# Binding a helical face of a plant serine/threonine-protein kinase

The surface covered here is a largely hydrophobic helix, bordered by loops and short strands, in a serine/threonine-protein kinase from Pentapetalae. The binder is a three-helix miniprotein of 76 residues. All structures and binding outcomes below are computational predictions rather than assay results.

Target sequence: MGNYVSCAIASPASKHSKPIKIISQTGEIKEFQQPLKAAELMLESPNSFVVNSRSLQIRRRFSALNADEDLETGNVYVMFPMKRVRSVVTAADMGLLFLAANSAARRSATAEFVN

Starting binder: DIAAAFIELLADMDDDIADGDIEDYIEEGLEKLIEALEEEAEEEEEEESDDASREIIRLIRALRRILERLRRRRNR

Structure prediction before any mutation:
């Protein structure tokens, strides 16, 4: 378990890169093994914006990424509907994210990514 | 097997988290989050927005179940 955690999470065919993790508005988590721009996510999900999960602070405004920003491997990003882009992060937002992450972790305990 | 993706999220929000007390950190964070949710539910009730208040209360209930499981594991 301990020494193999990173290998178990990463694809066996993947050499050594940590994935980019995206939490969608529906609570689904997607992983990408290669560089990605925020614009690519916003094209697939119209009327949305992307934030770095580390920028989320309750009672603070969202810090939306520019469309041309590159997403970094090892980071978690979250998508919100564009109507929220000028509003404040709420405790409810964080609670939904916690539930999504908790559900994904339980589902992925037996999952295989890329054989 | 605790929400590995969320643990990474929490660690990314606080780079000073050092390792071996991850369950303590999650428990403390959950307690603070539930407190913040309770404040938001009270604000929605004062505005008489029953649907918003019920949604928040449902979140609180779900998070409390997770917190209780963490506490039981630690107290054994």
């Amino acid at each position: 378990m301990g020494n193999y955690v990173s290998c178990a999470i990463a694809s066996p065919a993947s050499k050594h890169s940590k994935p980019i993790k995206i939490i969608s508005q529906t609570g689904e988590i997607k992983e990408f093994q290669q560089p990605l721009k925020a614009a690519e996510l916003m094209l697939e999900s119209p009327n949305s914006f992307v934030v770095n999960s580390r920028s989320l602070q309750i009672r603070r405004r969202f810090s939306a990424l520019n469309a041309d920003e590159d997403l970094e491997t090892g980071n978690v990003y979250v998508m919100f509907p564009m109507k929220r882009v000028r509003s404040v992060v709420t405790a409810a937002d964080m609670g939904l994210l916690f539930l999504a992450a908790n559900s994904a972790a339980r589902r992925s305990a037996t999952a295989e990514f890329v054989n | 097997d605790i929400a590995a993706a969320f643990i990474e999220l929490l660690a990314d929000m606080d780079d000073d988290i050092a390792d071996g007390d991850i369950e303590d950190y999650i428990e403390e964070g959950l307690e603070k989050l539930i407190e913040a949710l309770e404040e938001e539910a009270e604000e929605e009730e004062e505005e008489e927005s029953d649907d918003a208040s019920r949604e928040i209360i449902r979140l609180i209930r779900a998070l409390r179940r997770i917190l209780e499981r963490l506490r039981r594991r630690r107290n054994r």

At the start, the binder's Phe6, Ile26, Leu30, Leu63 and Ile66 surround the target's Phe98. At one end of the target helix, binder Leu37 rests against Ala91 and Ala92, and binder Glu40 hydrogen-bonds to their backbone. Each mutant is built on the best design so far and compared with it.

## Phe98 and the Ala91 end of the target helix

M13S/L30V appears to have no real effect on predicted binding. The binder's loop residue Met13 has no steady partner, and serine only grazes the target's Lys21. In the second helix, Val30 reaches target Phe98 as leucine does, suggesting that a smaller hydrophobic residue suffices. The starting design stays.

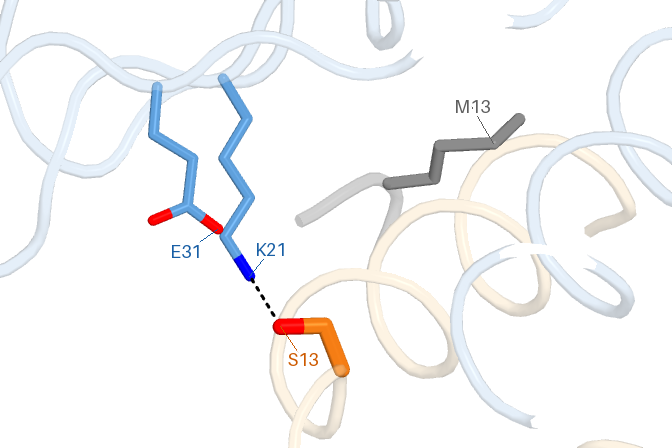
M13S near target Lys21 and Glu31, with the old binder overlaid on the new pose, the old side chain gray, the new one orange and target residues blue. Dashes in these pictures mark polar contacts in a single prediction; the text counts only contacts that most of the models share.

F6Y/L30M/L37F/E40R leaves a much weaker binder in the prediction. The original residues cover the target from Thr90 to Ala101, but the mutant cannot be placed reliably. Added bulk and the loss of Glu40's hydrogen-bond acceptors are plausible causes.

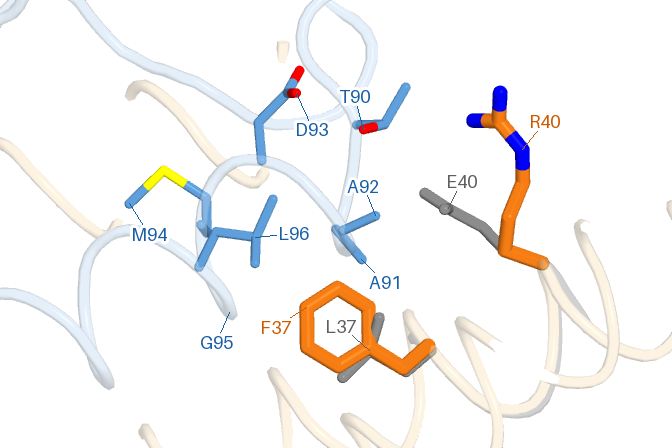
E40R and L37F, overlaid on the earlier pose, beside target Thr90 through Leu96.

Predicted affinity for the E8R/D15G mutant goes up. Neither binder position, one in the first helix and one in the following loop, holds a steady target contact before or after, so contacts do not explain the gain. Both mutations are carried forward.

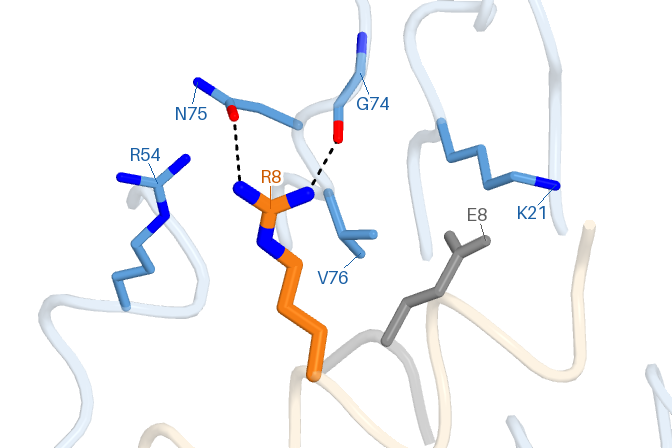
E8R with target Lys21, Arg54, Gly74, Asn75 and Val76.

L9S/D12Y/L33V/I66T appears to impair modelled binding severely. Binder position 9 loses target Phe98, position 66 loses Asn102, and Val33 only brushes the Ala91 and Met94 that leucine covers. The pose moves, and Tyr12 hydrogen-bonds to target Lys18. That bond probably cannot offset the thinner hydrophobic cover.

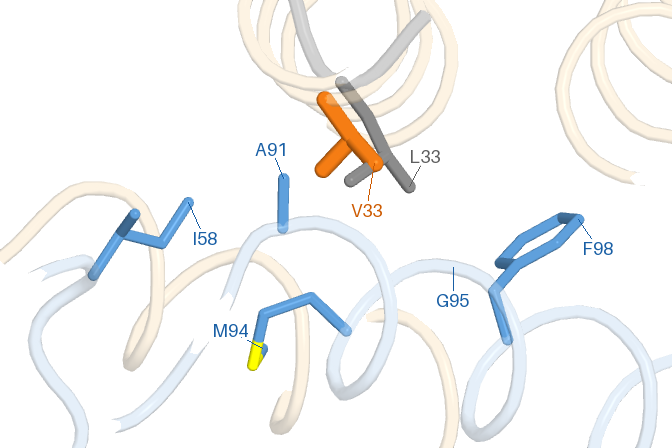
L33V with target Ile58, Ala91, Met94, Gly95 and Phe98.

D1E/A3N/M13K/E40S leaves a binder predicted to be weaker. Binder position 1 stays free, Asn3 gains a hydrogen bond to the backbone of target Leu56, and Lys13 reaches Ala105. Ser40, however, gives up the backbone bonds to target Ala91 and Ala92. Serine is probably too short to replace glutamate, whose charge also suits the exposed amides at the start of a helix.

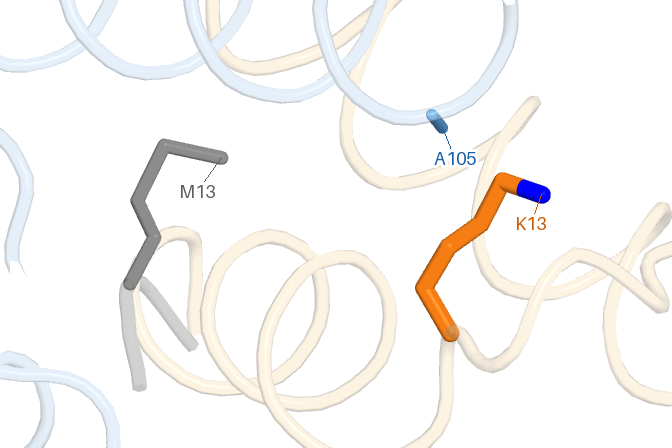
M13K beside target Ala105, with the old binder overlaid on the new pose.

Predicted affinity for F6Q/R8A/L63W drops sharply, and no dependable pose emerges. Binder Arg8 has no steady partner at this stage, whereas Phe6 and Leu63 both meet target Phe98. A polar glutamine and a bulky tryptophan may each disturb that cluster.

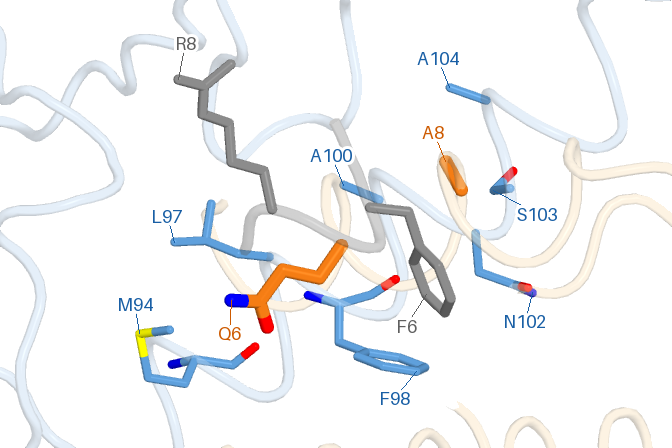
F6Q and R8A, overlaid on the earlier pose, near target Met94, Leu97, Phe98 and Asn102.

## The face from Met94 to Asn102

A3I/F6G/L59I appears to improve binding in the model. Binder Ile3 gains target Met94, while Gly6 retains only a trace of phenylalanine's contact with Phe98. Ile59 keeps target Ala92 and Leu96 and trades Leu99 for Gly95. The pose shifts, bringing binder Ile7 onto Met94, Leu97 and Phe98. Removing the ring may let the first helix settle differently, though no mutation is tested alone. This becomes the best design so far.

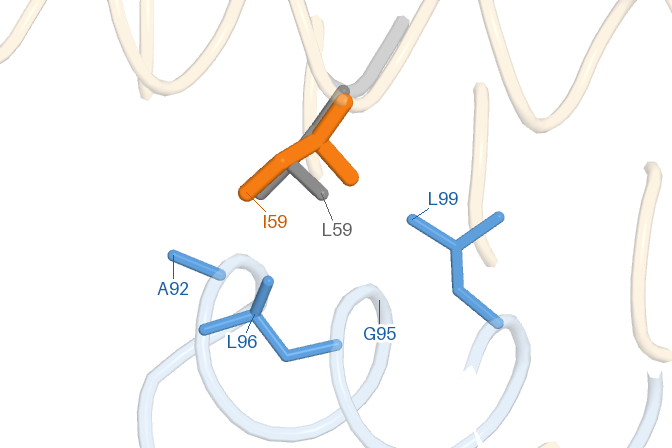
L59I with target Ala92, Gly95, Leu96 and Leu99.

A52R/I66M leaves an about equally good binder, as predicted. In the third helix, Arg52 comes lightly against target Thr90 and Ala92, and Met66 preserves isoleucine's contacts with Phe98 and Asn102. Binder Glu40 slips off Thr90. The pair is not adopted.

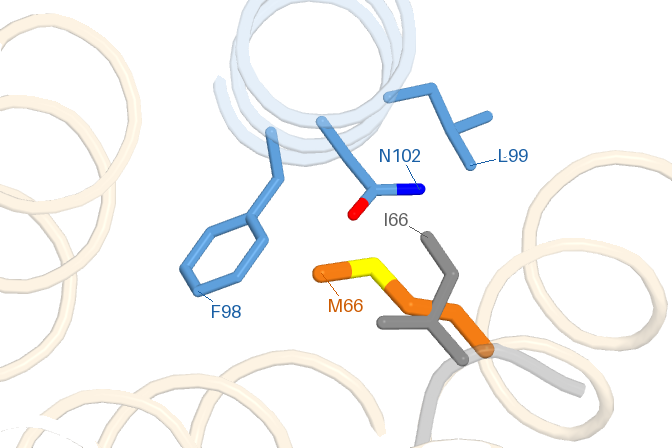
I66M with target Phe98, Leu99 and Asn102.

Predicted affinity for I7T/L30N falls steeply. Binder residue 7 leaves target Met94, Leu97 and Phe98 for Ser53 and Arg54, while Asn30 stays against Phe98. As the pose moves, binder Leu10 loses Phe98 and Asn102, and Ala11 loses its backbone hydrogen bond to Lys21. Both new side chains are polar, a likely mismatch for this oily surface.

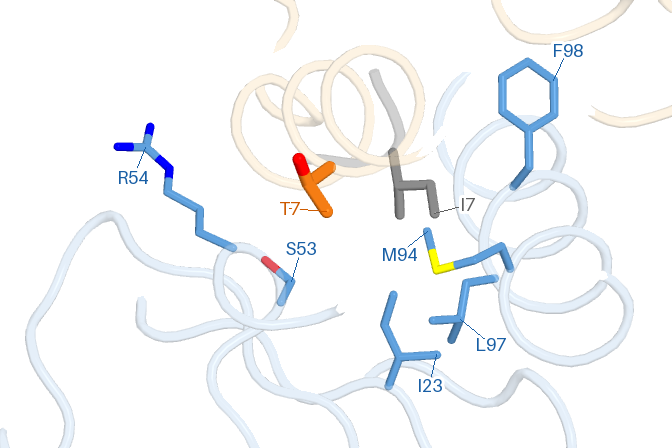
I7T with target Ser53, Arg54, Met94, Leu97 and Phe98.

L10F/G15V/A62L appears to impair predicted binding. Binder Phe10 keeps target Phe98, Ala101 and Asn102 and adds Phe113, and Leu62 meets Leu99 as alanine does. Val15 loses glycine's faint contacts with target Ala105, Ser108 and Ala109. The contacts give no clear cause, although valine may restrict the binder's loop.

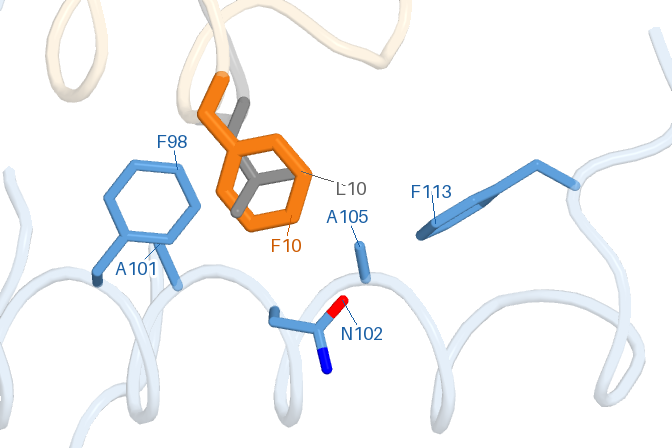
L10F with target Phe98, Ala101, Asn102, Ala105 and Phe113.

I3M/D12F/D16Y/E40R leaves a far weaker binder by prediction. Binder residue 3 moves from target Met94 to Leu56 and Gln57. Phe12 loses aspartate's light contacts, Tyr16 finds target Pro19, and Arg40 has no steady partner. In the shifted pose, binder Ile7 leaves Leu97 and Phe98. Losing these contacts along with Glu40's hydrogen bonds probably explains the drop.

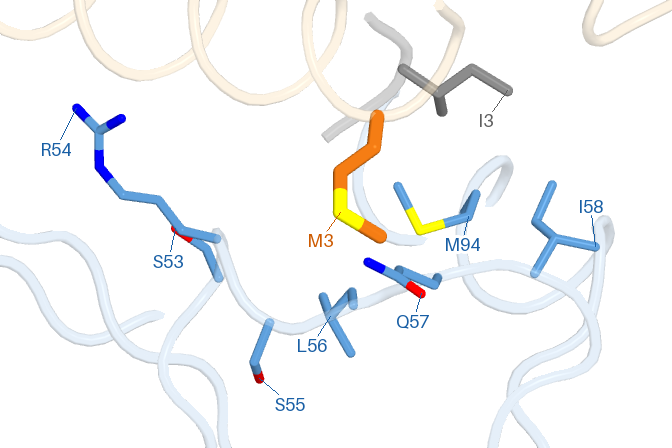
I3M with target Ser53 through Ile58 and Met94.

## The strands beside the target helix

Predicted affinity for A11V/D12Q/S49D/I66M rises. Binder Val11 keeps alanine's backbone bond to target Lys21 and its contact with Val76, and now also nestles against Lys21, Ile23, Ile29 and Ala101. Gln12, longer than aspartate, hydrogen-bonds to the backbone of target Gly74 and leans on Val76, while binder Arg8 gains Ser53. Position 49 stays free and position 66 keeps its partners, so better filling between the target's strands and helix is the likeliest explanation. All four mutations are carried forward.

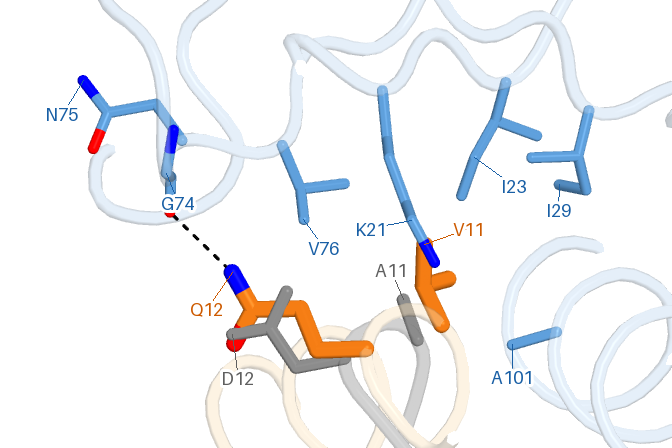
A11V and D12Q with target Lys21, Ile23, Ile29, Gly74, Val76 and Ala101.

I7L/L10E/I17R/L63Y appears to damage predicted binding badly, leaving no trustworthy pose. The binder's Ile17 has no steady partner, but Ile7, Leu10 and Leu63 all bear on target Phe98. Burying a charge at position 10 or crowding position 63 could be responsible.

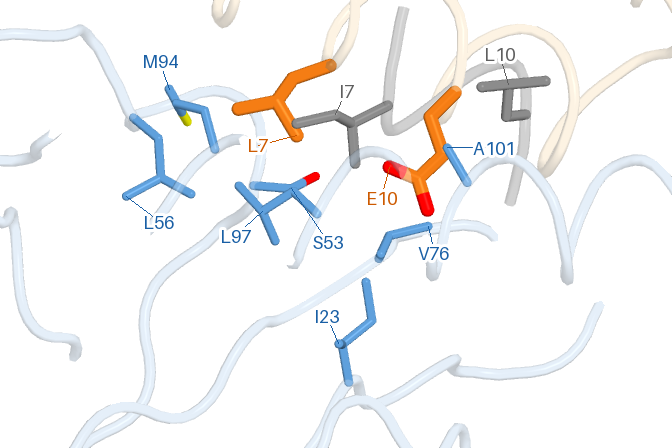
I7L and L10E, overlaid on the earlier pose, near target Ile23, Val76, Met94, Leu97 and Ala101.

## Both ends of the target helix and the face between

D16S/E40V leaves a weaker binder in the model. Binder position 16 has no steady contact either way. Val40 cannot accept hydrogen bonds with its side chain and only skims target Ala91, and the salt bridge from binder Glu43 to target Arg59 disappears. Binder Asp14 gains a hydrogen bond to Ser108 but nears the like-charged Glu31, and Arg8 loses Ser53. This is the most direct evidence that Glu40 matters.

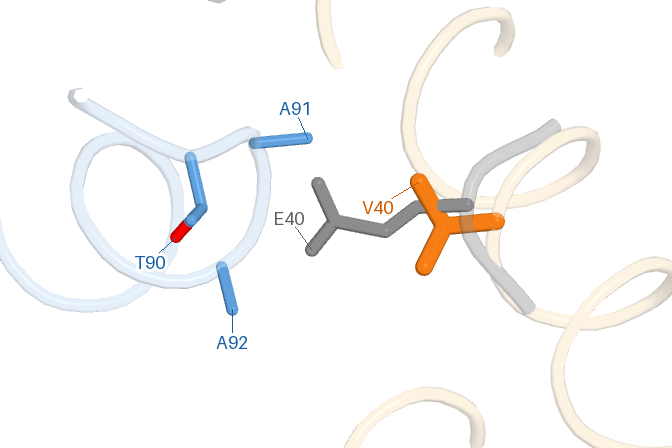
E40V with target Thr90, Ala91 and Ala92.

Predicted affinity for E40F/L63F/R69I drops a long way, with no reliable placement. Replacing binder Arg69 removes a like charge near target Arg106. Any benefit is probably outweighed by losing Glu40's bonds or by pressing a ring against target Phe98 and Leu99.

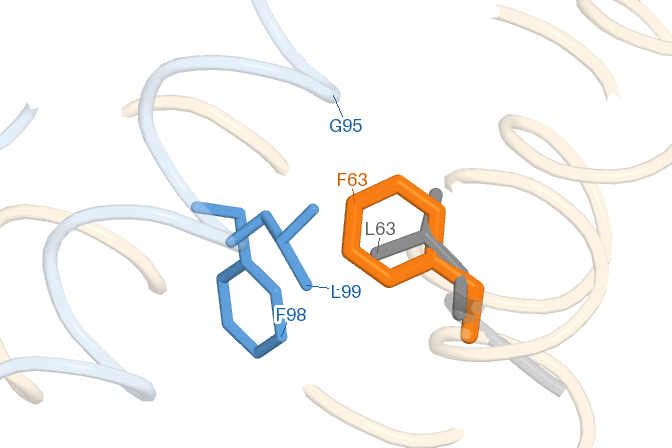
L63F, overlaid on the earlier pose, with target Gly95, Phe98 and Leu99.

L10K/A36G/E55A appears to impair computed binding greatly. Binder Lys10 keeps target Phe98 and Ala101 and adds a hydrogen bond to Asn102. Positions 36 and 55 lose only marginal contacts, with target Ile58 and Leu96 respectively. A partly buried charge may cost more than the new bond returns, and glycine may loosen the second helix.

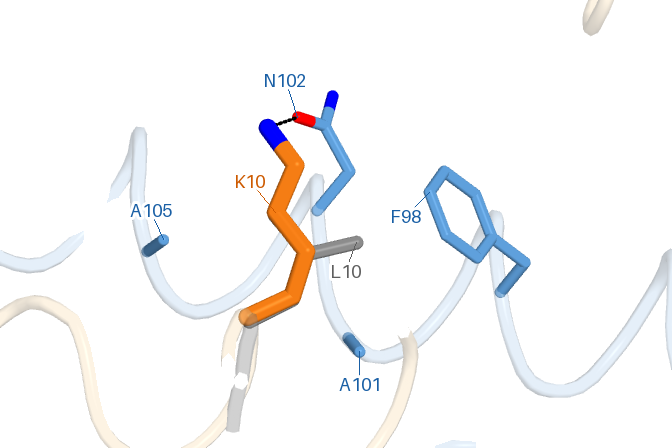
L10K with target Phe98, Ala101, Asn102 and Ala105.

I2N/D14A/L37A/E47D leaves a binder predicted to be much weaker. Binder positions 2 and 47 remain free, and position 14 exchanges one set of slight contacts for another. Ala37 loses leucine's hold on target Ala91 and Ala92. The pose moves, costing binder Val11 its contact with Ala101 and Gln12 its bond to Gly74. The gap at position 37 is the likeliest trigger.

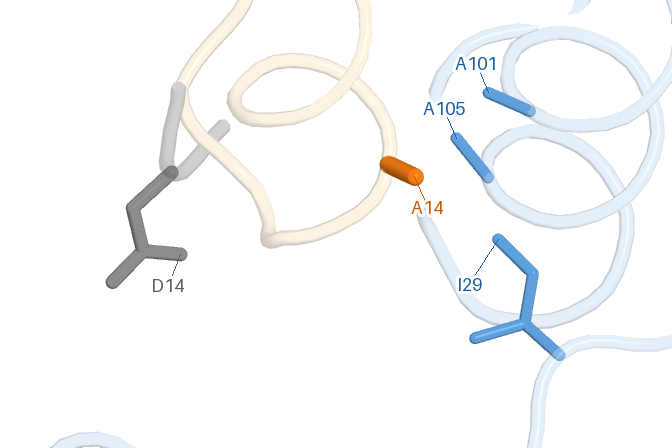
D14A near target Ile29, Ala101 and Ala105, with the old binder overlaid on the new pose.

Predicted affinity for G6A/V11A/I22Q/L30I falls heavily. Binder Ala6 and Ile30 both meet target Phe98, and position 22 remains free. Ala11 loses all of valine's steady contacts, and in the shifted pose binder Ile7 leaves Met94, Leu97 and Phe98. Alanine at 11 is tolerated in earlier designs, so the added methyl at 6 or the branching at 30 may help displace the first helix.

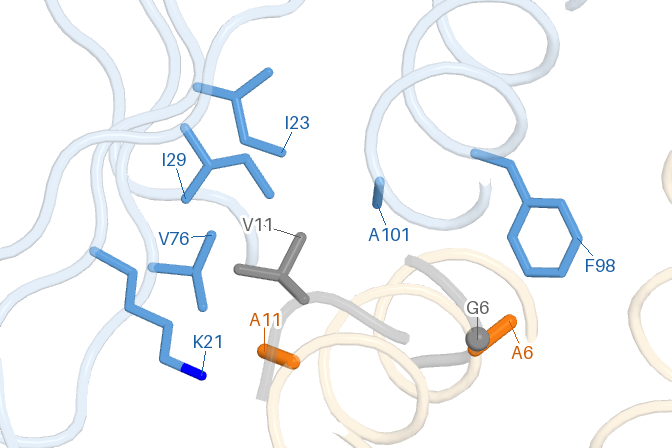
V11A and G6A with target Lys21, Ile23, Ile29, Val76, Phe98 and Ala101.

## The complete interface

The best design overall carries A3I/F6G/E8R/A11V/D12Q/D15G/S49D/L59I/I66M. It has a confidently modelled interface and is predicted to bind far better than the starting design.

Final binder: DIIAAGIRLLVQMDGDIADGDIEDYIEEGLEKLIEALEEEAEEEEEEEDDDASREIIRIIRALRRMLERLRRRRNR

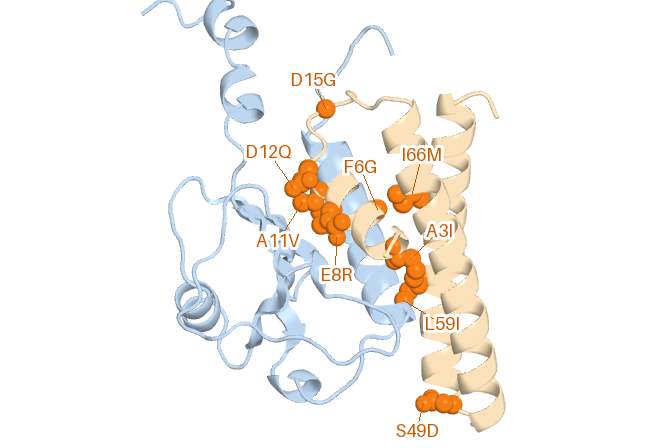
The final complex, with the target pale blue, the binder pale orange and side chains that differ from the start as orange spheres.

The predictions favor aliphatic cover for the target helix. Binder Ile7, Leu10, Ile26, Leu30, Leu33, Leu63 and Met66 surround target Phe98, with Ile3 on Met94 and Ile59 on Gly95 and Leu96. Valine seems acceptable at 30, as does isoleucine at 66, and glycine at 6 accompanies the preferred seating of the first helix.

At the edges, they favor Val11 between the target's strands and helix, Gln12 at the Gly74 backbone, Leu37 over Ala91 and Ala92, Glu40 bonding to that same backbone, and Glu43 opposite Arg59.

They disfavor replacing Glu40, shrinking Leu33 or Leu37, placing polar residues at 7 or charges at 10, and putting aromatic rings at 63. Each of these changes comes bundled with other mutations, so its individual cost remains an inference.